Designing an antibody Fv against ribosomal protein uL22

The target is large ribosomal subunit protein uL22 from Oleidesulfovibrio alaskensis: MQAKATAKFVRVSPRKARLVAQNVKGKPVEDAMNILRFTPQKAGGLIFKVMHSALANAEQLPGIDVDAMVVKQVIINEGPTWKRFLPRSMGRANRILKRTSHITVILEES

The starting Fv, numbered sequentially along each chain, is: VH: EVQLVQSGAEVKKPGSSVKVSCKASGYTFTNLIMHWVRQAPGQGLEWIGEILTKKGQAKYNQKFKDRATLTVDKSTSTAYMELSSLRSEDTAVYYCARNPFGKTFGGIQVWGQGTLVTVSS VL: DIQMTQSPSSVSASVGDRVTITCKASQSPSFFFAWYQQKPGKSPKLLIYKFSKKKSGVPSRFSDSGSGTDFTLTISSLQPEDFATYFCQQYLYLPDTFGGGTKVEIK

Co-folded model of the target and the binder:
Amino acid sequence: MQAKATAKFVRVSPRKARLVAQNVKGKPVEDAMNILRFTPQKAGGLIFKVMHSALANAEQLPGIDVDAMVVKQVIINEGPTWKRFLPRSMGRANRILKRTSHITVILEES
Amino acid sequence: EVQLVQSGAEVKKPGSSVKVSCKASGYTFTNLIMHWVRQAPGQGLEWIGEILTKKGQAKYNQKFKDRATLTVDKSTSTAYMELSSLRSEDTAVYYCARNPFGKTFGGIQVWGQGTLVTVSS
Amino acid sequence: DIQMTQSPSSVSASVGDRVTITCKASQSPSFFFAWYQQKPGKSPKLLIYKFSKKKSGVPSRFSDSGSGTDFTLTISSLQPEDFATYFCQQYLYLPDTFGGGTKVEIK
Repeated sequence: MQAKATAKFVRVSPRKARLVAQNVKGKPVEDAMNILRFTPQKAGGLIFKVMHSALANAEQLPGIDVDAMVVKQVIINEGPTWKRFLPRSMGRANRILKRTSHITVILEES
Repeated sequence: EVQLVQSGAEVKKPGSSVKVSCKASGYTFTNLIMHWVRQAPGQGLEWIGEILTKKGQAKYNQKFKDRATLTVDKSTSTAYMELSSLRSEDTAVYYCARNPFGKTFGGIQVWGQGTLVTVSS
Repeated sequence: DIQMTQSPSSVSASVGDRVTITCKASQSPSFFFAWYQQKPGKSPKLLIYKFSKKKSGVPSRFSDSGSGTDFTLTISSLQPEDFATYFCQQYLYLPDTFGGGTKVEIK
């Protein structure tokens, strides 16, 4: 049985999020949650929240055994890039790009 | 049997520091999470922080972040909690505690006997 | 922080009574929830973790139920050794937080 959750438009670059995601892919969900709790990068907390939502969705499944659940996938898709909004009145040096990601966590009962 | 044995009771003056030790025995000291929790007289439990024994990484309750220091000596299988700038409100029994399987997911299964720290002026 | 609101603060009961203790979390801890028993002068002792998983040696009269933010510990037939203080705990988000406790007394 699988459970998943997605967070869209998350304010983290896809590259940074994928680096953290590699550390938890394939691991038992308990181990993954501990790794993310001790991950200093911003993406650690963000993936933790999505994983928690996936666990909450798994809780609704009949006969689910959380001890048998593993992180099947952590999918990081590129979202829109946010740009500063006042280019006409400001000097050009103030353009700031804010990358976003869509984070999907898929848990599977093994 | 897995045991956590803590150092003895201490009486401290306000403004001083205390360092409580917690020695683990009965199993290999591996990738564990050691918790520290206190209980004021007649009151509930308050989580101070946790330390990952493998890497020495600690996380703190924000209430204690500026005053508490958690450390581990792997060679002696001993965890330490130091609390500085003591106040009368810090009078409590201080517990070390761990999950014997090295994971927080199973709840806190092993507790030390507690160390009474009394702060009086 | 996730706040854990536990009720009642105390209960007087007789041997054989059914005792119910409730705990409400300000946010769902999912599976990261436990119940502890503490006798006077002793350290807390784990009863139930991950909702309804009993630690080895915990008598069958102890059970829990609930989901989301509302949790209940039930002692179906109180025994003399069950007079103690009981705490709930969430351990999903830091800081770990405990309920204020429920003292079960003889009366």

All structures and outcomes here are computed predictions, untested by experiment.

True or false: light-chain F51->L/K53->D would cost the binder some binding? True, binding is predicted to fall. These CDR-L2 substitutions remove an aromatic ring and reverse a charge. Neither design has a reliable pose, so contacts cannot explain the loss. The start remains the parent sequence, the best design so far, on which the next step builds.

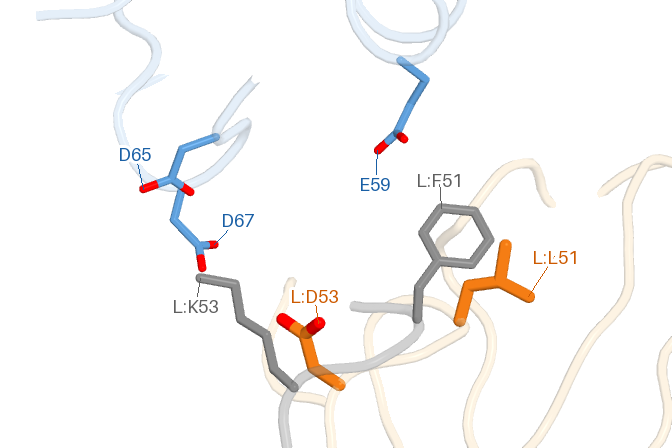
Light-chain F51->L/K53->D, with old side chains in gray, new ones in orange, and target E59, D65 and D67 in blue. Throughout, dashed lines are the polar contacts of just the one model drawn; the text counts only contacts that most of the models share.

So if I introduce heavy-chain L52->S, does binding go down? Yes, predicted binding drops. A hydrophobic CDR-H2 side chain becomes small and polar, perhaps giving up useful surface, though there is no trustworthy pose to confirm it. The leucine stays.

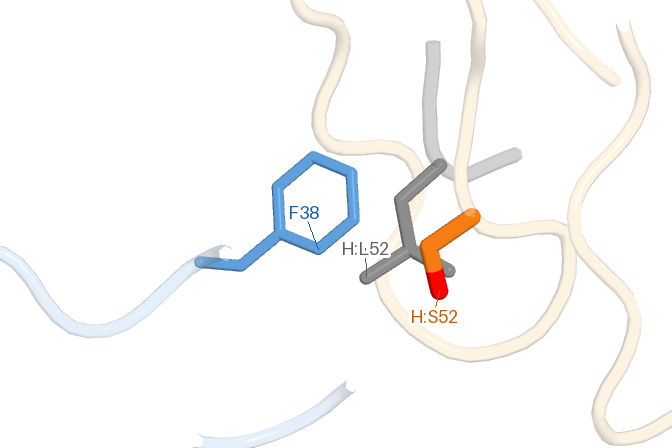
Heavy-chain L52->S with target F38.

Can you tell me whether heavy-chain K103->G/T104->Y improves or worsens binding? Neither; it looks neutral in the prediction. The binder now takes a definite position, with CDR-H3 Y104 against target M33, N34, R37 and F48, and its neighbour G103 grazing target E30 and N34. These contacts bring no clear advantage, and the pair is dropped.

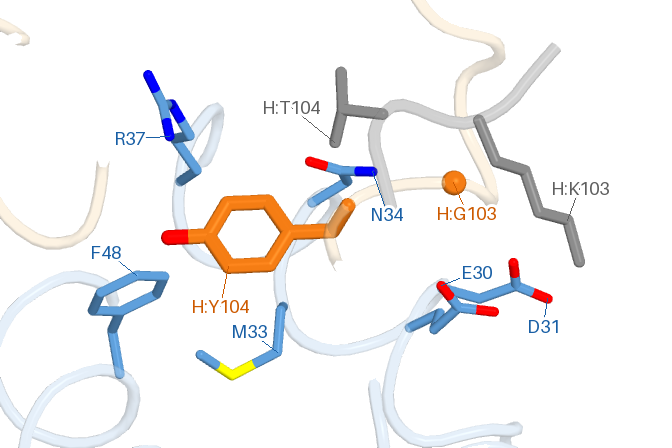
Heavy-chain K103->G/T104->Y with target E30, M33, N34, R37 and F48.

How would you rate heavy-chain T104->H as a modification? Most likely neutral for predicted binding. A polar ring replaces a small hydroxyl-bearing side chain in CDR-H3, and the binder's placement is uncertain with either. The parent sequence stands.

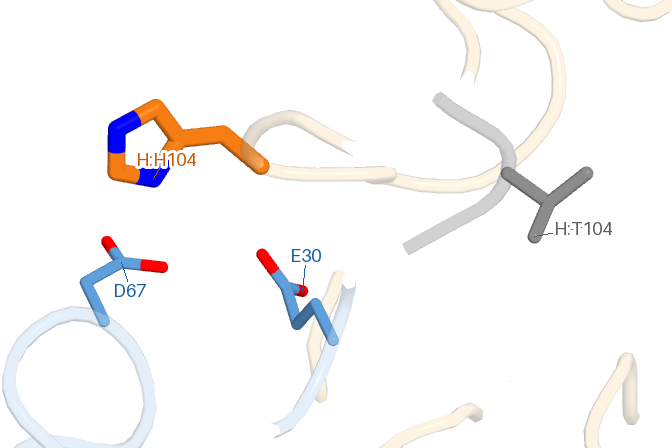
Heavy-chain T104->H with target E30 and D67, the old binder overlaid on the new pose.

True or false: heavy-chain E50->R/light-chain S30->T would cost some binding? True, a loss is predicted. This step reverses a CDR-H2 charge and adds a methyl group in CDR-L1. Without a dependable pose the cause is unclear, and neither substitution is kept.

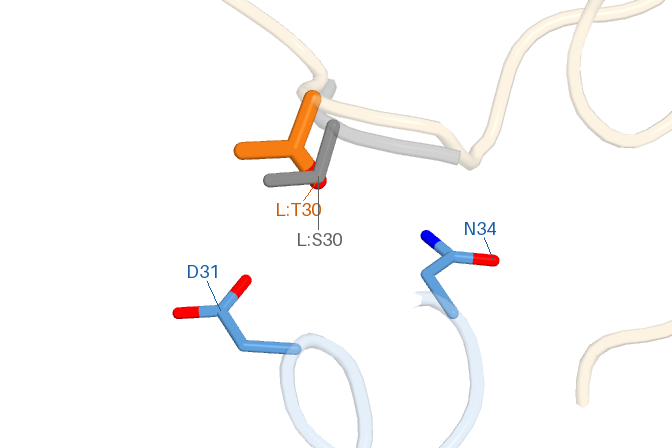
Light-chain S30->T with target D31 and N34, the old binder overlaid on the new pose.

If I introduce heavy-chain L52->K/K103->G, does binding go down? Yes, it is expected to drop, so the pair is discarded. A positive charge effectively moves from CDR-H3 to CDR-H2, and the pose stays unresolved. Serine at heavy-chain 52 also does worse, so losing the leucine is a plausible cause.

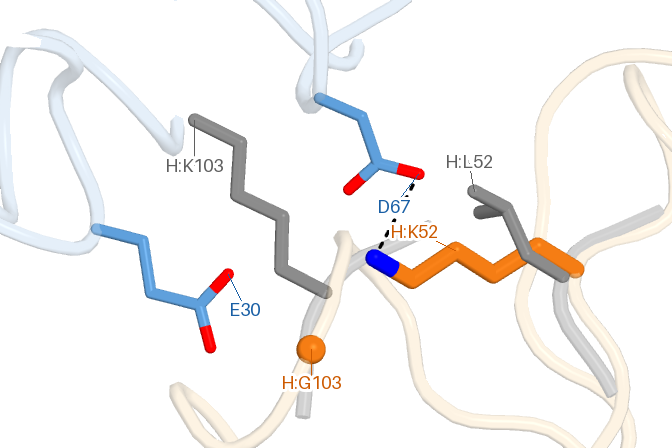
Heavy-chain L52->K/K103->G with target E30 and D67, the old binder overlaid on the new pose.

Does light-chain F31->W/K53->D improve or worsen binding? It worsens predicted binding, and the parent sequence is unchanged. CDR-L1 gains a larger ring while CDR-L2 trades a positive charge for a negative one. Light-chain D53 now features in two losses, but never alone, and no reliable contacts settle its role.

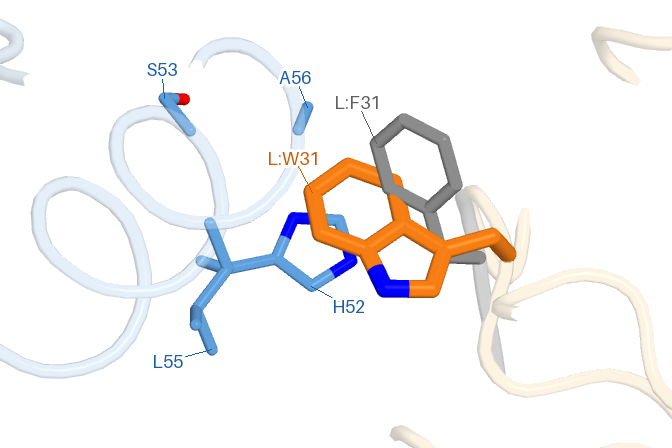
Light-chain F31->W with target H52, S53, L55 and A56, the old binder overlaid on the new pose.

How would you rate light-chain L92->E? Harmful, most likely, according to the prediction. The pose is again uncertain, but this lone substitution suggests that this CDR-L3 position prefers a hydrophobic side chain to an acid. The leucine is retained.

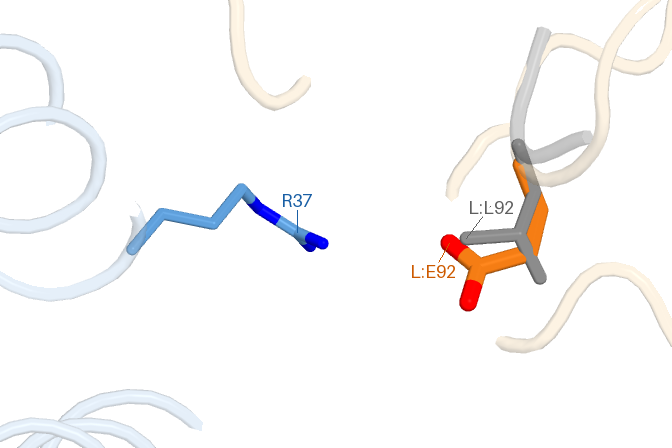
Light-chain L92->E with target R37, the old binder overlaid on the new pose.

True or false: heavy-chain Q57->L/light-chain L94->E would cost some binding? False; it gains predicted binding and becomes the parent sequence. Where there was no settled pose, heavy-chain L57 in CDR-H2 now brushes target F38, and light-chain E94 in CDR-L3 just reaches target R37. Leucine suits an aromatic neighbour and glutamate suits arginine, but both contacts are faint, and neither substitution can be credited alone.

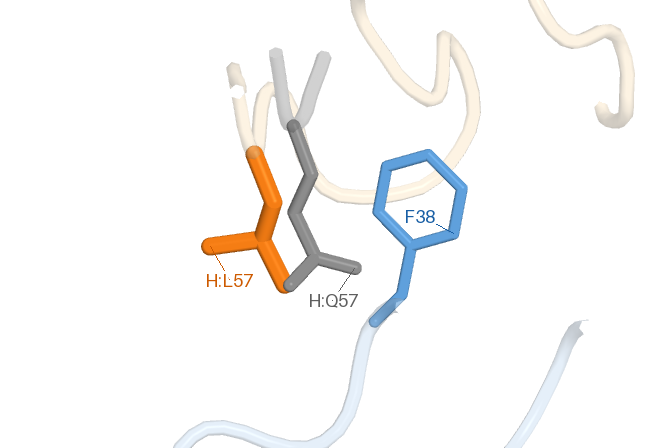
Heavy-chain Q57->L with target F38.

So if I introduce heavy-chain A58->T/G106->E with light-chain Y91->H, does binding go down? No, predicted binding goes up, and all three are carried forward. In CDR-L3, H91 makes a backbone hydrogen bond to target R37, where the tyrosine had no lasting contact. Heavy-chain 58 in CDR-H2 has no stable contact before or after. In CDR-H3, G106 only skimmed target E30, and E106 puts a like charge beside it, which is normally unfavorable.

The gain may come partly from shifts elsewhere. Heavy-chain F105 settles against target V29 and V66, and light-chain S28 gains a backbone hydrogen bond to target H52. Meanwhile, heavy-chain E50 and L52 leave target F38, and heavy-chain F101 leaves target I35.

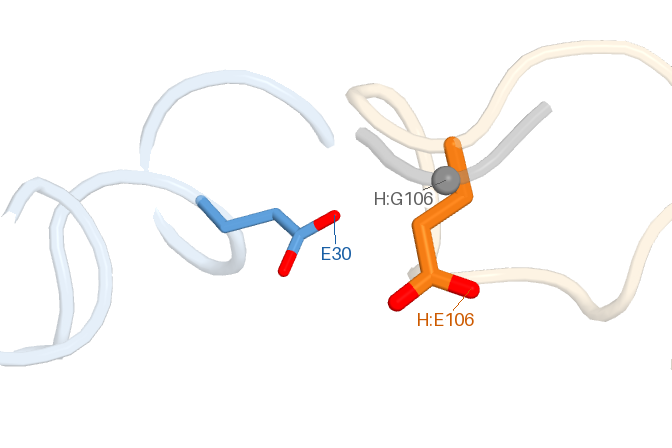
Heavy-chain G106->E with target E30.

Can you tell me whether heavy-chain T104->F improves or worsens binding? Neither; modelled binding holds steady, so threonine stays. Both residues make a backbone hydrogen bond to target E30 and rest against E30, M33 and N34. The ring also reaches target R37 and F48, and heavy-chain E50, L52 and L57 close on target F38. However, light-chain S28 and S30 lose their hydrogen bonds to target H52, as does light-chain H91 to target R37. The added packing and lost bonds may cancel.

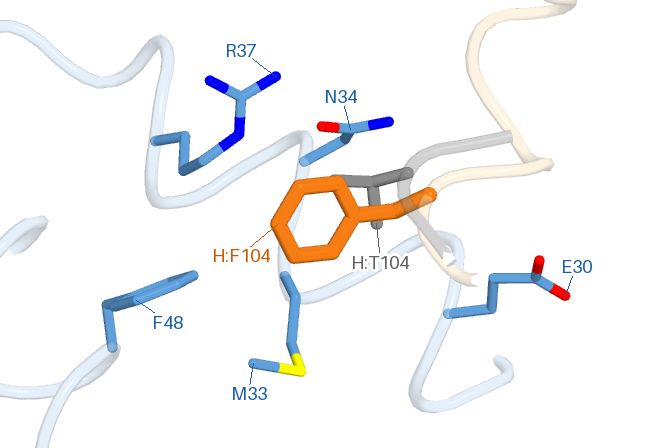
Heavy-chain T104->F with target E30, M33, N34, R37 and F48.

How would you rate light-chain F31->V? Most likely beneficial: predicted binding improves, and valine enters the parent sequence. The CDR-L1 phenylalanine lay against target L55, E59 and V66. Valine gives up L55, keeps the other two and adds a backbone hydrogen bond to E59, perhaps because the loop can sit differently against the helix. Heavy-chain L52 also regains target F38, while heavy-chain K59 parts from target R37.

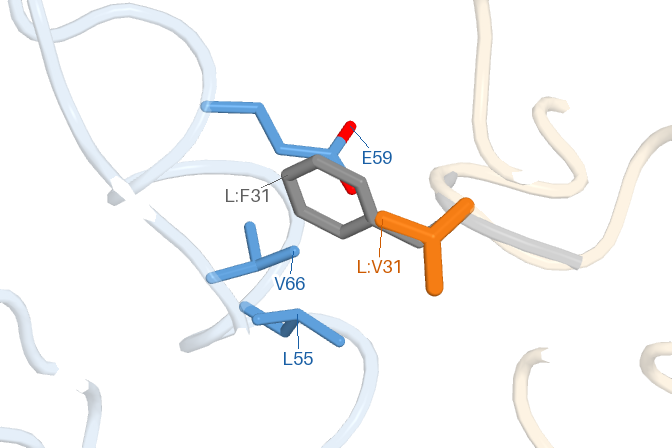
Light-chain F31->V with target L55, E59 and V66.

True or false: light-chain S30->K/K53->H would cost some binding? True, and the predicted loss is large. In the parent sequence, light-chain S30 hydrogen-bonds to target H52 and light-chain K53 lightly contacts target D67; the variant has no reliable pose at all. A long lysine may fit poorly in the serine's place, and histidine largely removes a positive charge near an acid. Either could contribute, and both are dropped.

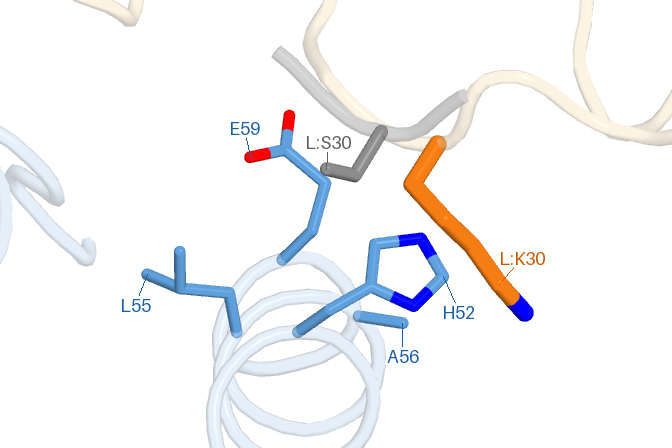
Light-chain S30->K with target H52, L55, A56 and E59.

If I introduce light-chain V31->Y/L92->I, does binding go down? No, it is predicted to rise, and both join the parent sequence. Light-chain Y31 loses valine's backbone hydrogen bond but covers target L55 again, along with E59 and V66, so small size is apparently not essential here. Light-chain I92 preserves leucine's backbone hydrogen bond to target R37 and its packing against target F48 and H52.

Nearby, light-chain S30 switches its hydrogen bond from target H52 to E59. Light-chain K50 meets target V66, and heavy-chain L57 rests on target F38. This broader packing may explain the gain, though the two substitutions cannot be separated.

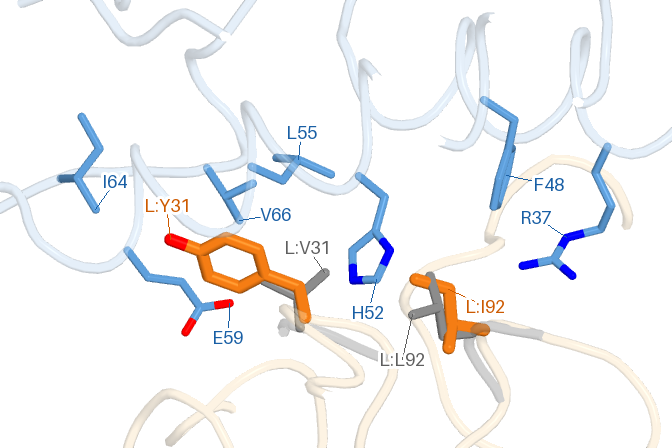
Light-chain V31->Y/L92->I with target R37, F48, H52, L55, E59 and V66.

Does heavy-chain L52->F/light-chain S30->H improve or worsen binding? It greatly worsens predicted binding and is discarded. Heavy-chain F52 lies against target F38 as leucine did, while light-chain H30 trades serine's hydrogen bond to target E59 for packing against target H52 and A56. Heavy-chain F101 shifts from target F38 to I35 and gains a backbone hydrogen bond to target N34. Backbone hydrogen bonds from heavy-chain T104 to target E30 and light-chain S28 to target H52 disappear. The extra bulk at one or both sites may displace neighbouring loops.

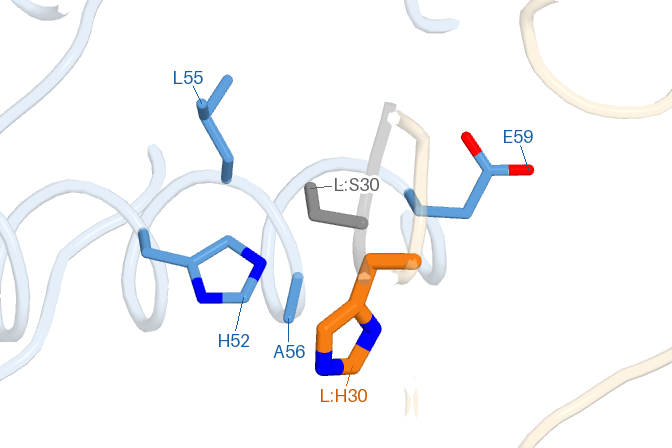
Light-chain S30->H with target H52, L55, A56 and E59.

The best design overall carries heavy-chain Q57->L/A58->T/G106->E and light-chain F31->Y/Y91->H/L92->I/L94->E. It is predicted to bind far better than the start, with a confidently modelled interface.

Its sequence is: VH: EVQLVQSGAEVKKPGSSVKVSCKASGYTFTNLIMHWVRQAPGQGLEWIGEILTKKGLTKYNQKFKDRATLTVDKSTSTAYMELSSLRSEDTAVYYCARNPFGKTFEGIQVWGQGTLVTVSS VL: DIQMTQSPSSVSASVGDRVTITCKASQSPSYFFAWYQQKPGKSPKLLIYKFSKKKSGVPSRFSDSGSGTDFTLTISSLQPEDFATYFCQQHIYEPDTFGGGTKVEIK

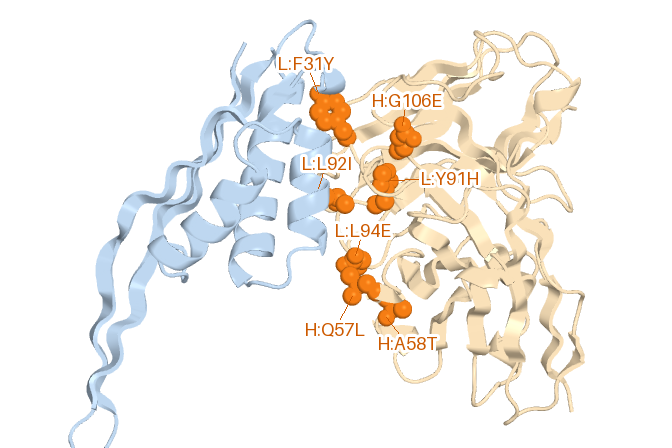
The final complex, with the target in pale blue, the binder in pale orange and side chains that differ from the start as orange spheres.

The predictions favor a binder that covers this target's helices with hydrophobic and aromatic side chains. Heavy-chain I33, L52, L57 and F101, joined by K59, surround target F38, while heavy-chain F105 and light-chain Y31 share target L55 and V66. Light-chain F32 meets target M33, and light-chain I92 and Y93 cover target F48 and H52.

Polar contacts complete the favored interface. Backbone hydrogen bonds join heavy-chain T104 and F105 to target E30, light-chain H91 and I92 to target R37, and light-chain S28 to target H52. The small light-chain S30 bonds to target E59, and light-chain K50 and K53 form salt bridges with target D67.

The predictions argue against a polar residue at heavy-chain 52 or an acid at light-chain 92. Enlarging light-chain S30 or replacing light-chain K53 also looks risky, though that evidence comes only from paired substitutions. Rings at heavy-chain 104 bring no clear predicted gain, even when they touch more of the target.